A binder for this bacterial DinB superfamily protein has to handle mixed chemistry: the site combines histidines, arginines and aromatic rings with loops that expose both greasy side chains and backbone polar groups. Covering the nonpolar parts risks stripping water from polar neighbours that then need new partners. All structures here, and all verdicts on whether a change helps binding, are computed rather than measured.

Target sequence: MASSLIGVLKILFTRDLTKLREEISRYENEENLWRVAPGTTNSGGNLCLHLIGNLNTYIAAEFGGTGYVRDRAHEFAGKDIPVAELLVMIDRTIVDVNKGLDEVAEEQLLQDYPQLVFAEKTTTEYFLVHLAGHLSYHLGQINYHRRMLEAG

Starting minibinder, 90 residues: MLEDLSVDDFFDRLFEFDLGDDGKKFVEKFEERIEELEEDPDSDYAEKEELYYEFFVESKKISENDPGFNPEFLKLIEDYYNERFDIFAI

Predicted starting complex, target first:
Amino acid sequence: MASSLIGVLKILFTRDLTKLREEISRYENEENLWRVAPGTTNSGGNLCLHLIGNLNTYIAAEFGGTGYVRDRAHEFAGKDIPVAELLVMIDRTIVDVNKGLDEVAEEQLLQDYPQLVFAEKTTTEYFLVHLAGHLSYHLGQINYHRRMLEAG
Amino acid sequence: MLEDLSVDDFFDRLFEFDLGDDGKKFVEKFEERIEELEEDPDSDYAEKEELYYEFFVESKKISENDPGFNPEFLKLIEDYYNERFDIFAI
Repeated sequence: MASSLIGVLKILFTRDLTKLREEISRYENEENLWRVAPGTTNSGGNLCLHLIGNLNTYIAAEFGGTGYVRDRAHEFAGKDIPVAELLVMIDRTIVDVNKGLDEVAEEQLLQDYPQLVFAEKTTTEYFLVHLAGHLSYHLGQINYHRRMLEAG
Repeated sequence: MLEDLSVDDFFDRLFEFDLGDDGKKFVEKFEERIEELEEDPDSDYAEKEELYYEFFVESKKISENDPGFNPEFLKLIEDYYNERFDIFAI
């Protein structure tokens, strides 16, 4: 285990984005990726696009200066993007998130995250931990989305 | 649950805050836009979600100049959005 919060977060983001890549690749019928399961509001494909946009915005662009410009509307309205393209986007996100995290100075962790993302400001460390939890939360939704739509 | 709150009840709660004149007009304009979209049989989930998200983002900007747009006010919008659209992500 790494000895710093940033080191731990790099491990967790890499682990879970790699898991996301695996989940997306495991859809046997690619159409299912873009279906909304009964009782839910978002497809696995849109949740994947959302995770990519979220992390590229709040980590990669904010700290790594990638110039990523978020199209949040497309995260929820996009459809029928080939799996191969999604995998490339995830692979790029892994690289750019790790580079962004390398740019976070230790003293920044206790300072406010630069953007007012929630109803009130949070520390950078709180928000980075939130983003790790957010990734895991939607990853779980995607896992169940795939399992439920492809069972039977 | 906030997700069970009608659009009217949601905005009634927002108007309980001591908003400035410009802030009130802003909220009223979004109330009208949201009600029209909610009543439109052709509108879809993504359109509604985007409008509520825009309302939250623009409300945060207003909070720089309107003390009535305090953290509790903004939290109500944030919570209503997250619960109504079953999405845990900004």

## Design 1: I90T

The binder's last residue, Ile90, rests against target Val117 and Phe118, while its backbone hydrogen-bonds to target Asn54 and Arg70. Under I90T, the interface is predicted to become much stronger.

Threonine keeps those contacts, adds a side-chain hydrogen bond to Asn54 and touches target His130. Its methyl and hydroxyl probably suit this partly polar spot better than pure hydrocarbon does. I90T is carried forward.

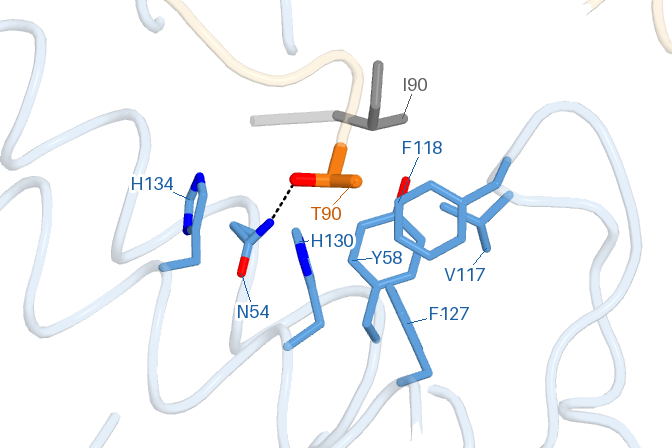
I90T near target Asn54, Val117, Phe118 and His130, with the old side chain gray, the new one orange and target residues blue. Throughout, dashed lines are the polar contacts of just the one model drawn; the text counts only contacts that most of the models share.

## Design 2: E49D+K60Y+L74V+E78D

Binder Glu49 pairs with target Arg72, and binder Lys60 hydrogen-bonds to the backbone of target Leu116 and Val117. Binder Leu74 and Glu78 both meet target Ala119. With these substitutions, the modelled complex seems far more loosely bound than the best design so far.

Asp49 keeps the salt bridge and Val74 the packing, but Tyr60 loses the backbone bonds and the shorter Asp78 makes no lasting contact. A poorer grip on that target loop is a plausible cause.

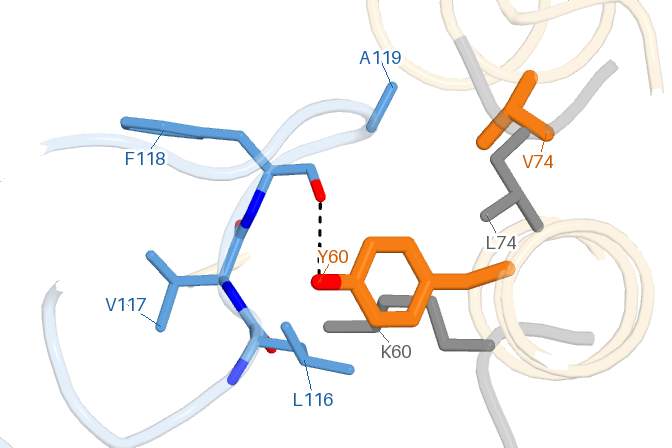
K60Y and L74V beside target Leu116 through Ala119.

## Design 3: E49L+P71K+E78F+D86H

Binder Glu49, Pro71, Glu78 and Asp86 touch target Arg72, Glu120, Phe118 and Thr41, respectively. The predicted direction for binding is sharply downward.

No reliable bound arrangement emerges. Leucine cannot keep the Arg72 salt bridge, but the blame cannot be assigned to one substitution.

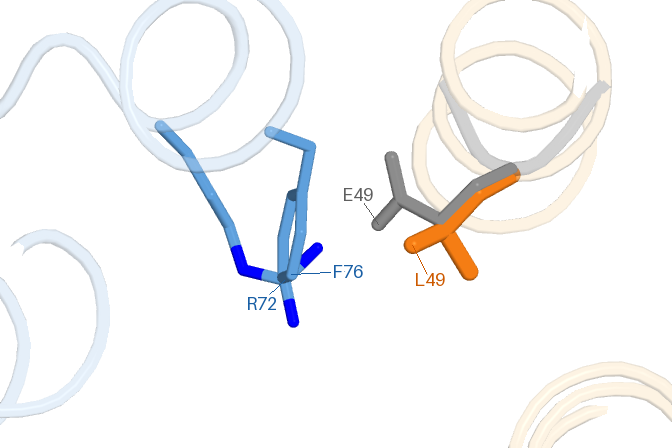
E49L laid onto the earlier design's pose, with target Arg72 and Phe76.

## Design 4: K60Q+A89P

Binder Lys60 bonds to the target loop's backbone, while binder Ala89 only grazes target Arg72 and Val117. This variant is expected to bind much less tightly than the best design so far.

Gln60 still bonds to the loop and Pro89 meets target Phe118. However, binder Phe88 leaves target Tyr137, and binder Thr90 loses its backbone bond to target Asn54. Proline's rigidity may distort the binder's tail, though it is not tested alone.

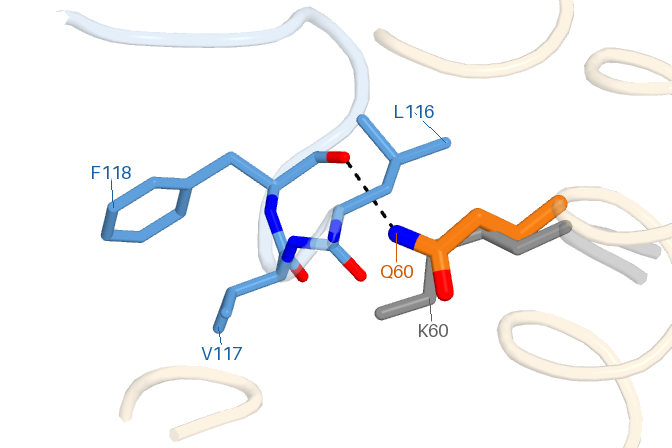
K60Q beside target Leu116, Val117 and Phe118.

## Design 5: E50I

Binder Glu50 lies just within reach of target Ala73. In the prediction, E50I seems to bind far less strongly than the best design so far.

Ile50 settles against Ala73, while binder Thr90 loses its backbone bond to target Asn54. The local contacts do not explain so large a drop.

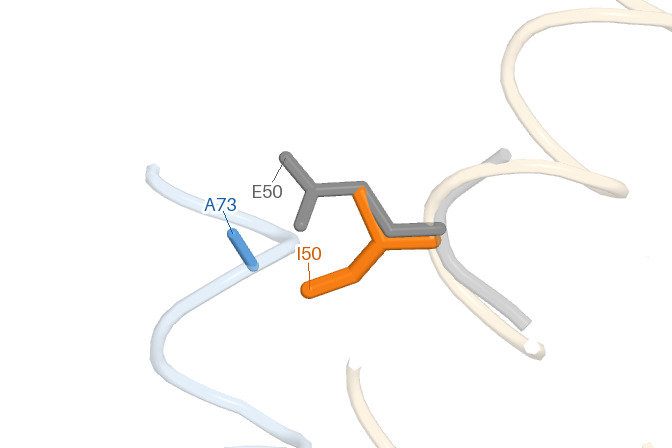
E50I beside target Ala73.

## Design 6: A46Q+Y53E+K75I+E78V

Binder Ala46 sits against target Phe76 and Ala77, and binder Tyr53 against target Arg72. Binder Lys75 skims target Ala119, whose backbone bonds to binder Glu78. Under these substitutions, the interface is predicted to become much weaker.

The binder cannot be placed with confidence. Crowding at position 46 or losing the tyrosine and glutamate contacts could contribute.

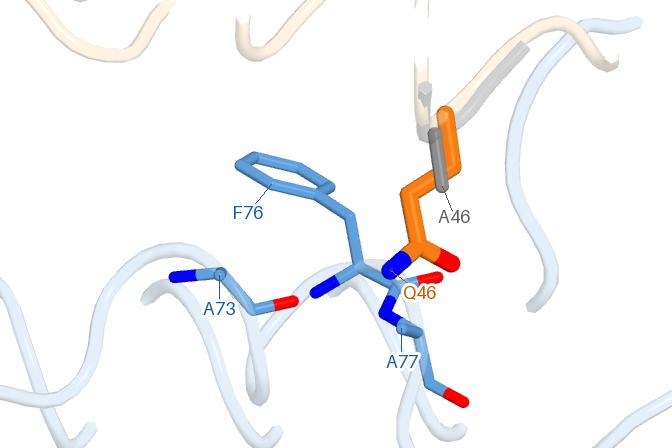
A46Q laid onto the earlier design's pose, with target Ala73, Phe76 and Ala77.

## Design 7: E78Q

Binder Glu78 lies against target Phe118 and hydrogen-bonds to the Ala119 backbone. With E78Q, the modelled complex seems far more loosely bound.

Gln78 keeps both contacts, although binder Thr90 loses its backbone bond to target Asn54 and its contact with target His130. The two side chains are similar in size, so the charge may matter, perhaps because a carboxylate accepts hydrogen bonds more strongly.

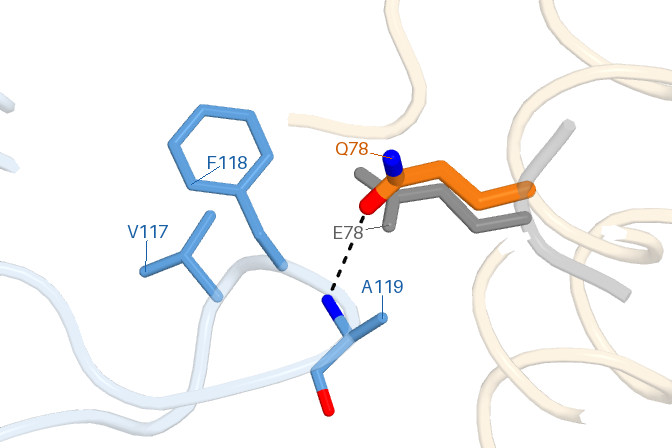
E78Q beside target Val117, Phe118 and Ala119.

## Design 8: F88W

Binder Phe88 nestles among target His130, His134 and Tyr137. For F88W, predicted binding moves downward.

Tryptophan touches the same three residues, so the contacts offer no clear explanation. Its larger ring may fit less comfortably.

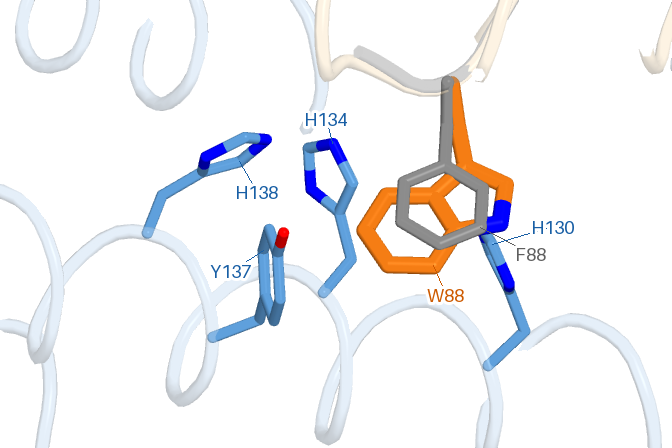
F88W among target His130, His134, Tyr137 and His138.

## Design 9: Y53Q+K60Y+I87H+F88Y

Binder Tyr53 and Lys60 contact target Arg72 and Leu116, respectively. Binder Ile87 touches target His50 and Phe76, and Phe88 occupies the target's histidine-lined pocket. This variant is expected to bind much less tightly than the best design so far.

There is no trustworthy pose to inspect. Making two hydrophobic tail residues more polar may raise the cost of burying them.

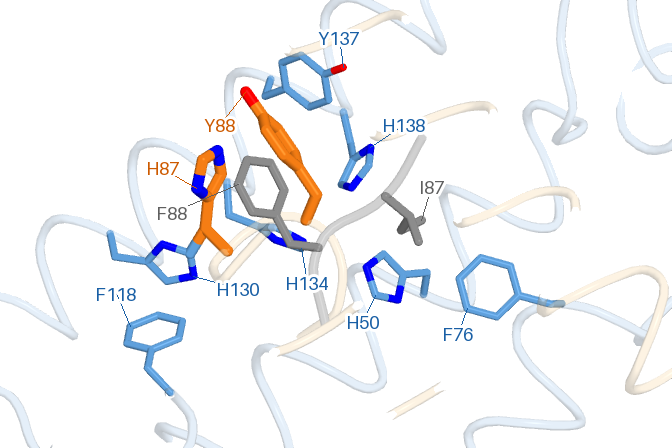
F88Y and I87H with target His50, Phe76, His130, His134 and Tyr137.

## Design 10: Y53E+S63D+I87V+A89N

Binder Tyr53 leans on target Arg72, and binder Ile87 on target His50 and Phe76. Binder Ser63 and Ala89 brush the target loop. The computed result suggests far weaker binding than the best design so far.

The placement is again uncertain. Removing the Tyr53 ring is one suspect, shared with designs 6 and 9.

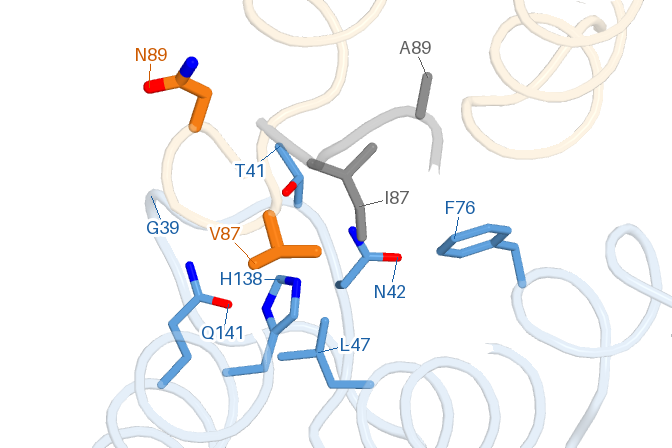
I87V and A89N laid onto the earlier design's pose, near target Asn42, Phe76 and His138.

## Design 11: M1G

Binder Met1 has no stable contact with the target. Under M1G, the interface is predicted to become weaker.

Gly1 makes none either. Binder Thr90 loses its backbone bond to target Asn54, but no direct contact links that to the substitution.

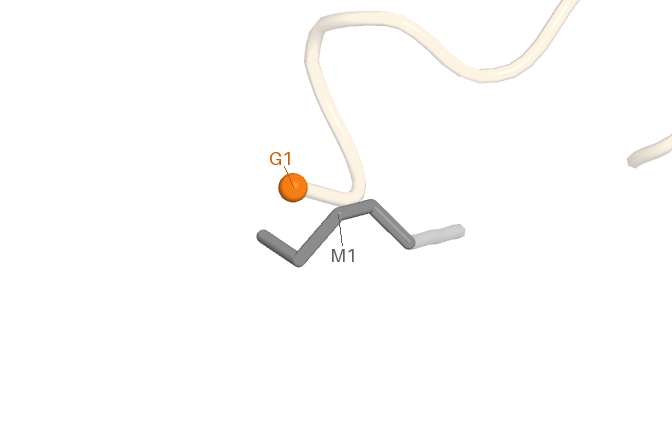
M1G, with no target residue close enough to draw.

## Design 12: S43T

Binder Ser43 sits in a loop and does not steadily touch the target. With S43T, the modelled complex seems more loosely bound.

Thr43 also stays clear. The binder's tail loses some contact with target Tyr137 and Asn54, so any effect is presumably indirect.

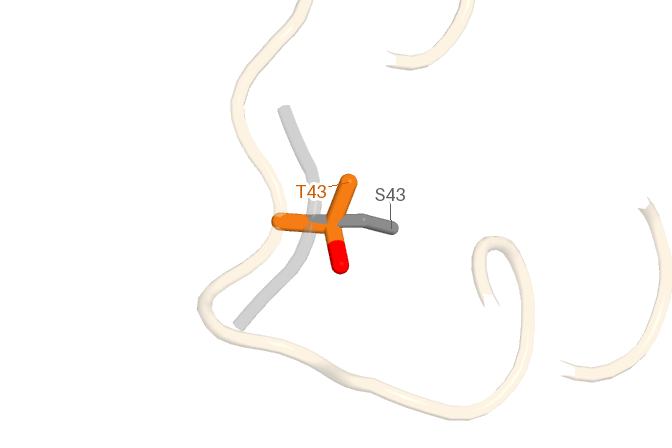
S43T, with no target residue near enough to show.

## Design 13: Y45N+E49Q+I87V+A89V

Binder Tyr45 covers target Thr41 and Asn42, and binder Glu49 pairs with target Arg72. In the binder's tail, Ile87 touches target His50 and Phe76, while Ala89 makes only glancing contact. Predicted binding moves upward from the best design so far.

Asn45 hydrogen-bonds to the target's Thr41 backbone, and Gln49 to target Asn42. Val87 retains Phe76, and Val89 reaches target Phe118. The new bonds and packing may together outweigh the lost salt bridge. All four substitutions are carried forward.

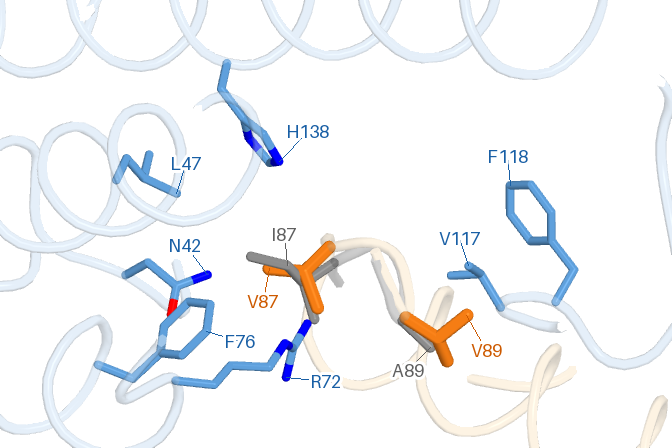
I87V and A89V near target Arg72, Phe76, Val117 and Phe118.

## Design 14: A46E+F56H+E78F+F88D

Binder Ala46 touches target Phe76 and Ala77, binder Phe56 and Glu78 hold target Phe118 and Ala119, and binder Phe88 fills the histidine-lined pocket. This variant is expected to bind much less tightly than the best design so far.

Glu46 loses Phe76, His56 hardly reaches the loop, and Phe78 gives up the backbone bond. Asp88 bonds to target His130 but sacrifices the ring packing. These losses probably add up.

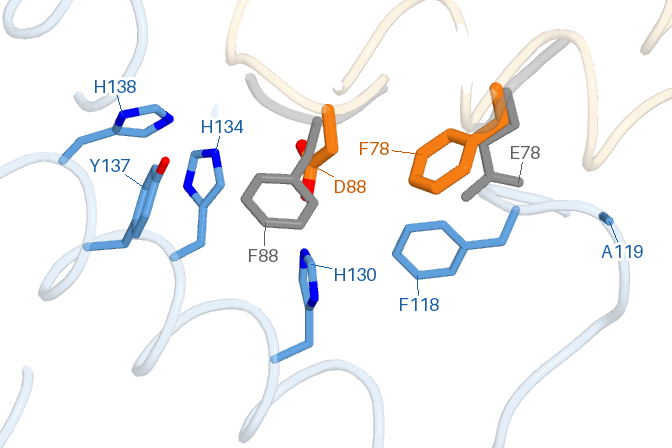
F88D and E78F with target Phe118, Ala119, His130, His134 and Tyr137.

## Design 15: N45H+Y53D+K60M+F85N

Binder Asn45 and the Phe85 backbone bond to target Thr41. Binder Tyr53 lies on target Arg72, and binder Lys60 bonds to the target's Leu116 backbone. In the prediction, this variant seems to bind far less strongly.

Asp53 gains a salt bridge to Arg72, but His45 and Met60 offer only packing, and Asn85 keeps just a backbone bond to target Asn42. The new charge pair apparently cannot cover the losses.

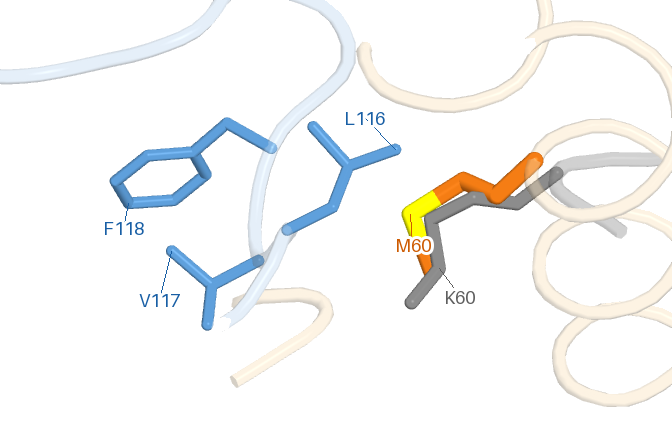
K60M beside target Leu116, Val117 and Phe118.

## Design 16: E50T+P71V

In the best design so far, binder Glu50 touches target Ala73, while binder Pro71 has no steady partner. Under E50T+P71V, the interface is predicted to become stronger.

Thr50 eases away from Ala73, Val71 meets target Glu120, and binder Lys60 regains its bond to the target's Val117 backbone. Better seating on that loop is a possible reason, though either substitution could be responsible. Both are carried forward.

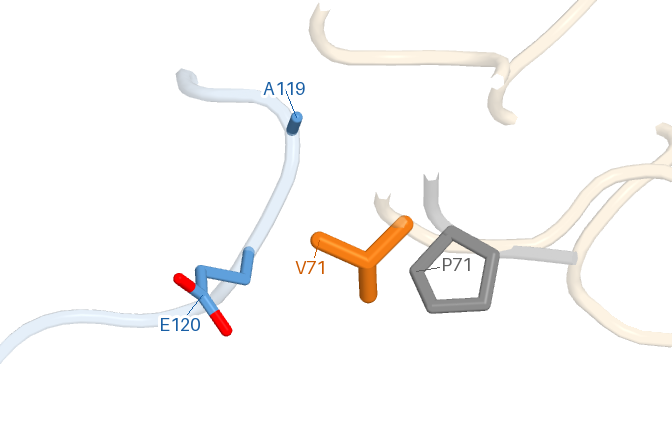
P71V beside target Ala119 and Glu120.

## Design 17: V87G+V89A

Binder Val87 and Val89 touch target Phe76 and Phe118, respectively. With V87G+V89A, the modelled complex seems about as tightly bound.

Both contacts disappear, while others form, including a bond from binder Gln49 to target Asn42. The valines may contribute little, or these gains may compensate. The pair is not adopted.

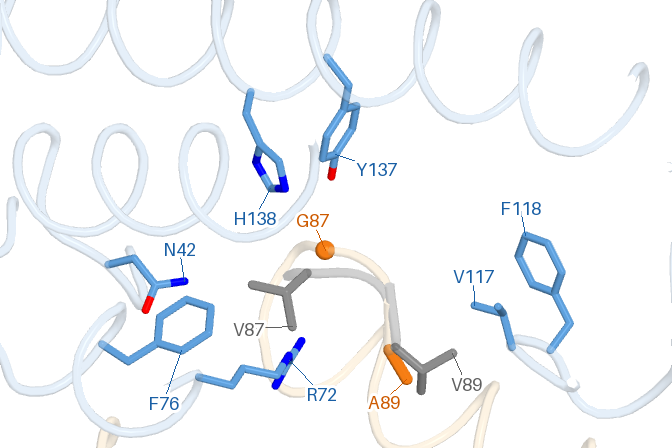
V89A and V87G near target Arg72, Phe76, Phe118 and Tyr137.

## Design 18: K75H+F85Y

Binder Lys75 touches target Ala119, and the binder's Phe85 backbone bonds to target Thr41 and Asn42. Predicted binding shows essentially no shift.

His75 adds a hydrogen bond to target Glu120, and Tyr85 adds packing against Thr41. These may only repay the cost of displacing water, and neither is kept.

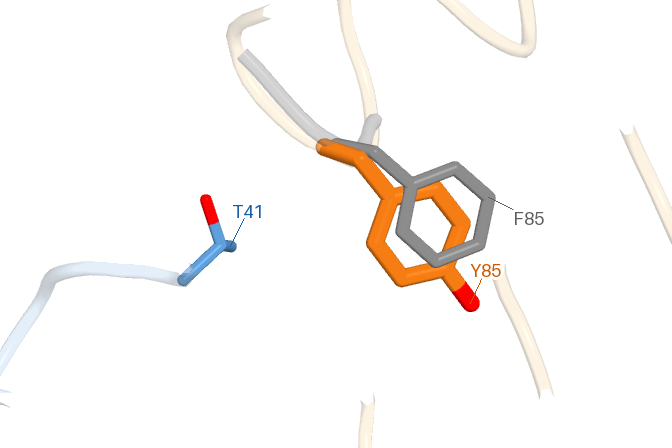
F85Y beside target Thr41.

## What the predictions favor

The best overall is design 16, which carries Y45N+E49Q+E50T+P71V+I87V+A89V+I90T and is predicted to bind far better than the start.

Final sequence: MLEDLSVDDFFDRLFEFDLGDDGKKFVEKFEERIEELEEDPDSDNAEKQTLYYEFFVESKKISENDPGFNVEFLKLIEDYYNERFDVFVT

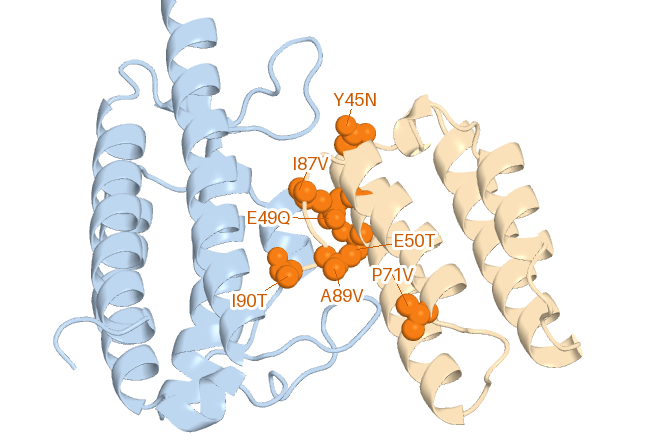
The final complex, with the target pale blue, the binder pale orange and side chains that differ from the start as orange spheres.

The clearest preference is for threonine at binder position 90, where it hydrogen-bonds to target Asn54 and His130 amid aromatic side chains. Single substitutions also favor phenylalanine over tryptophan at binder position 88, in the histidine-lined pocket, and glutamate over glutamine at 78, against the target's Ala119 backbone.

Combined substitutions suggest, less firmly, keeping binder Lys60 as a donor to the target loop's backbone, and the rings of binder Tyr53 and Phe56 against target Arg72 and Phe118. They are consistent with a small binder residue at 46, neutral amides at 45 and 49, and threonine at 50 with valine at 71. Positions 87 and 89 tolerate being trimmed together.

The predictions argue against isoleucine at binder position 50 and against trading away hydrogen bonds to the target's backbone. Extra contacts alone are a poor guide, since many variants gain some while their predicted binding falls.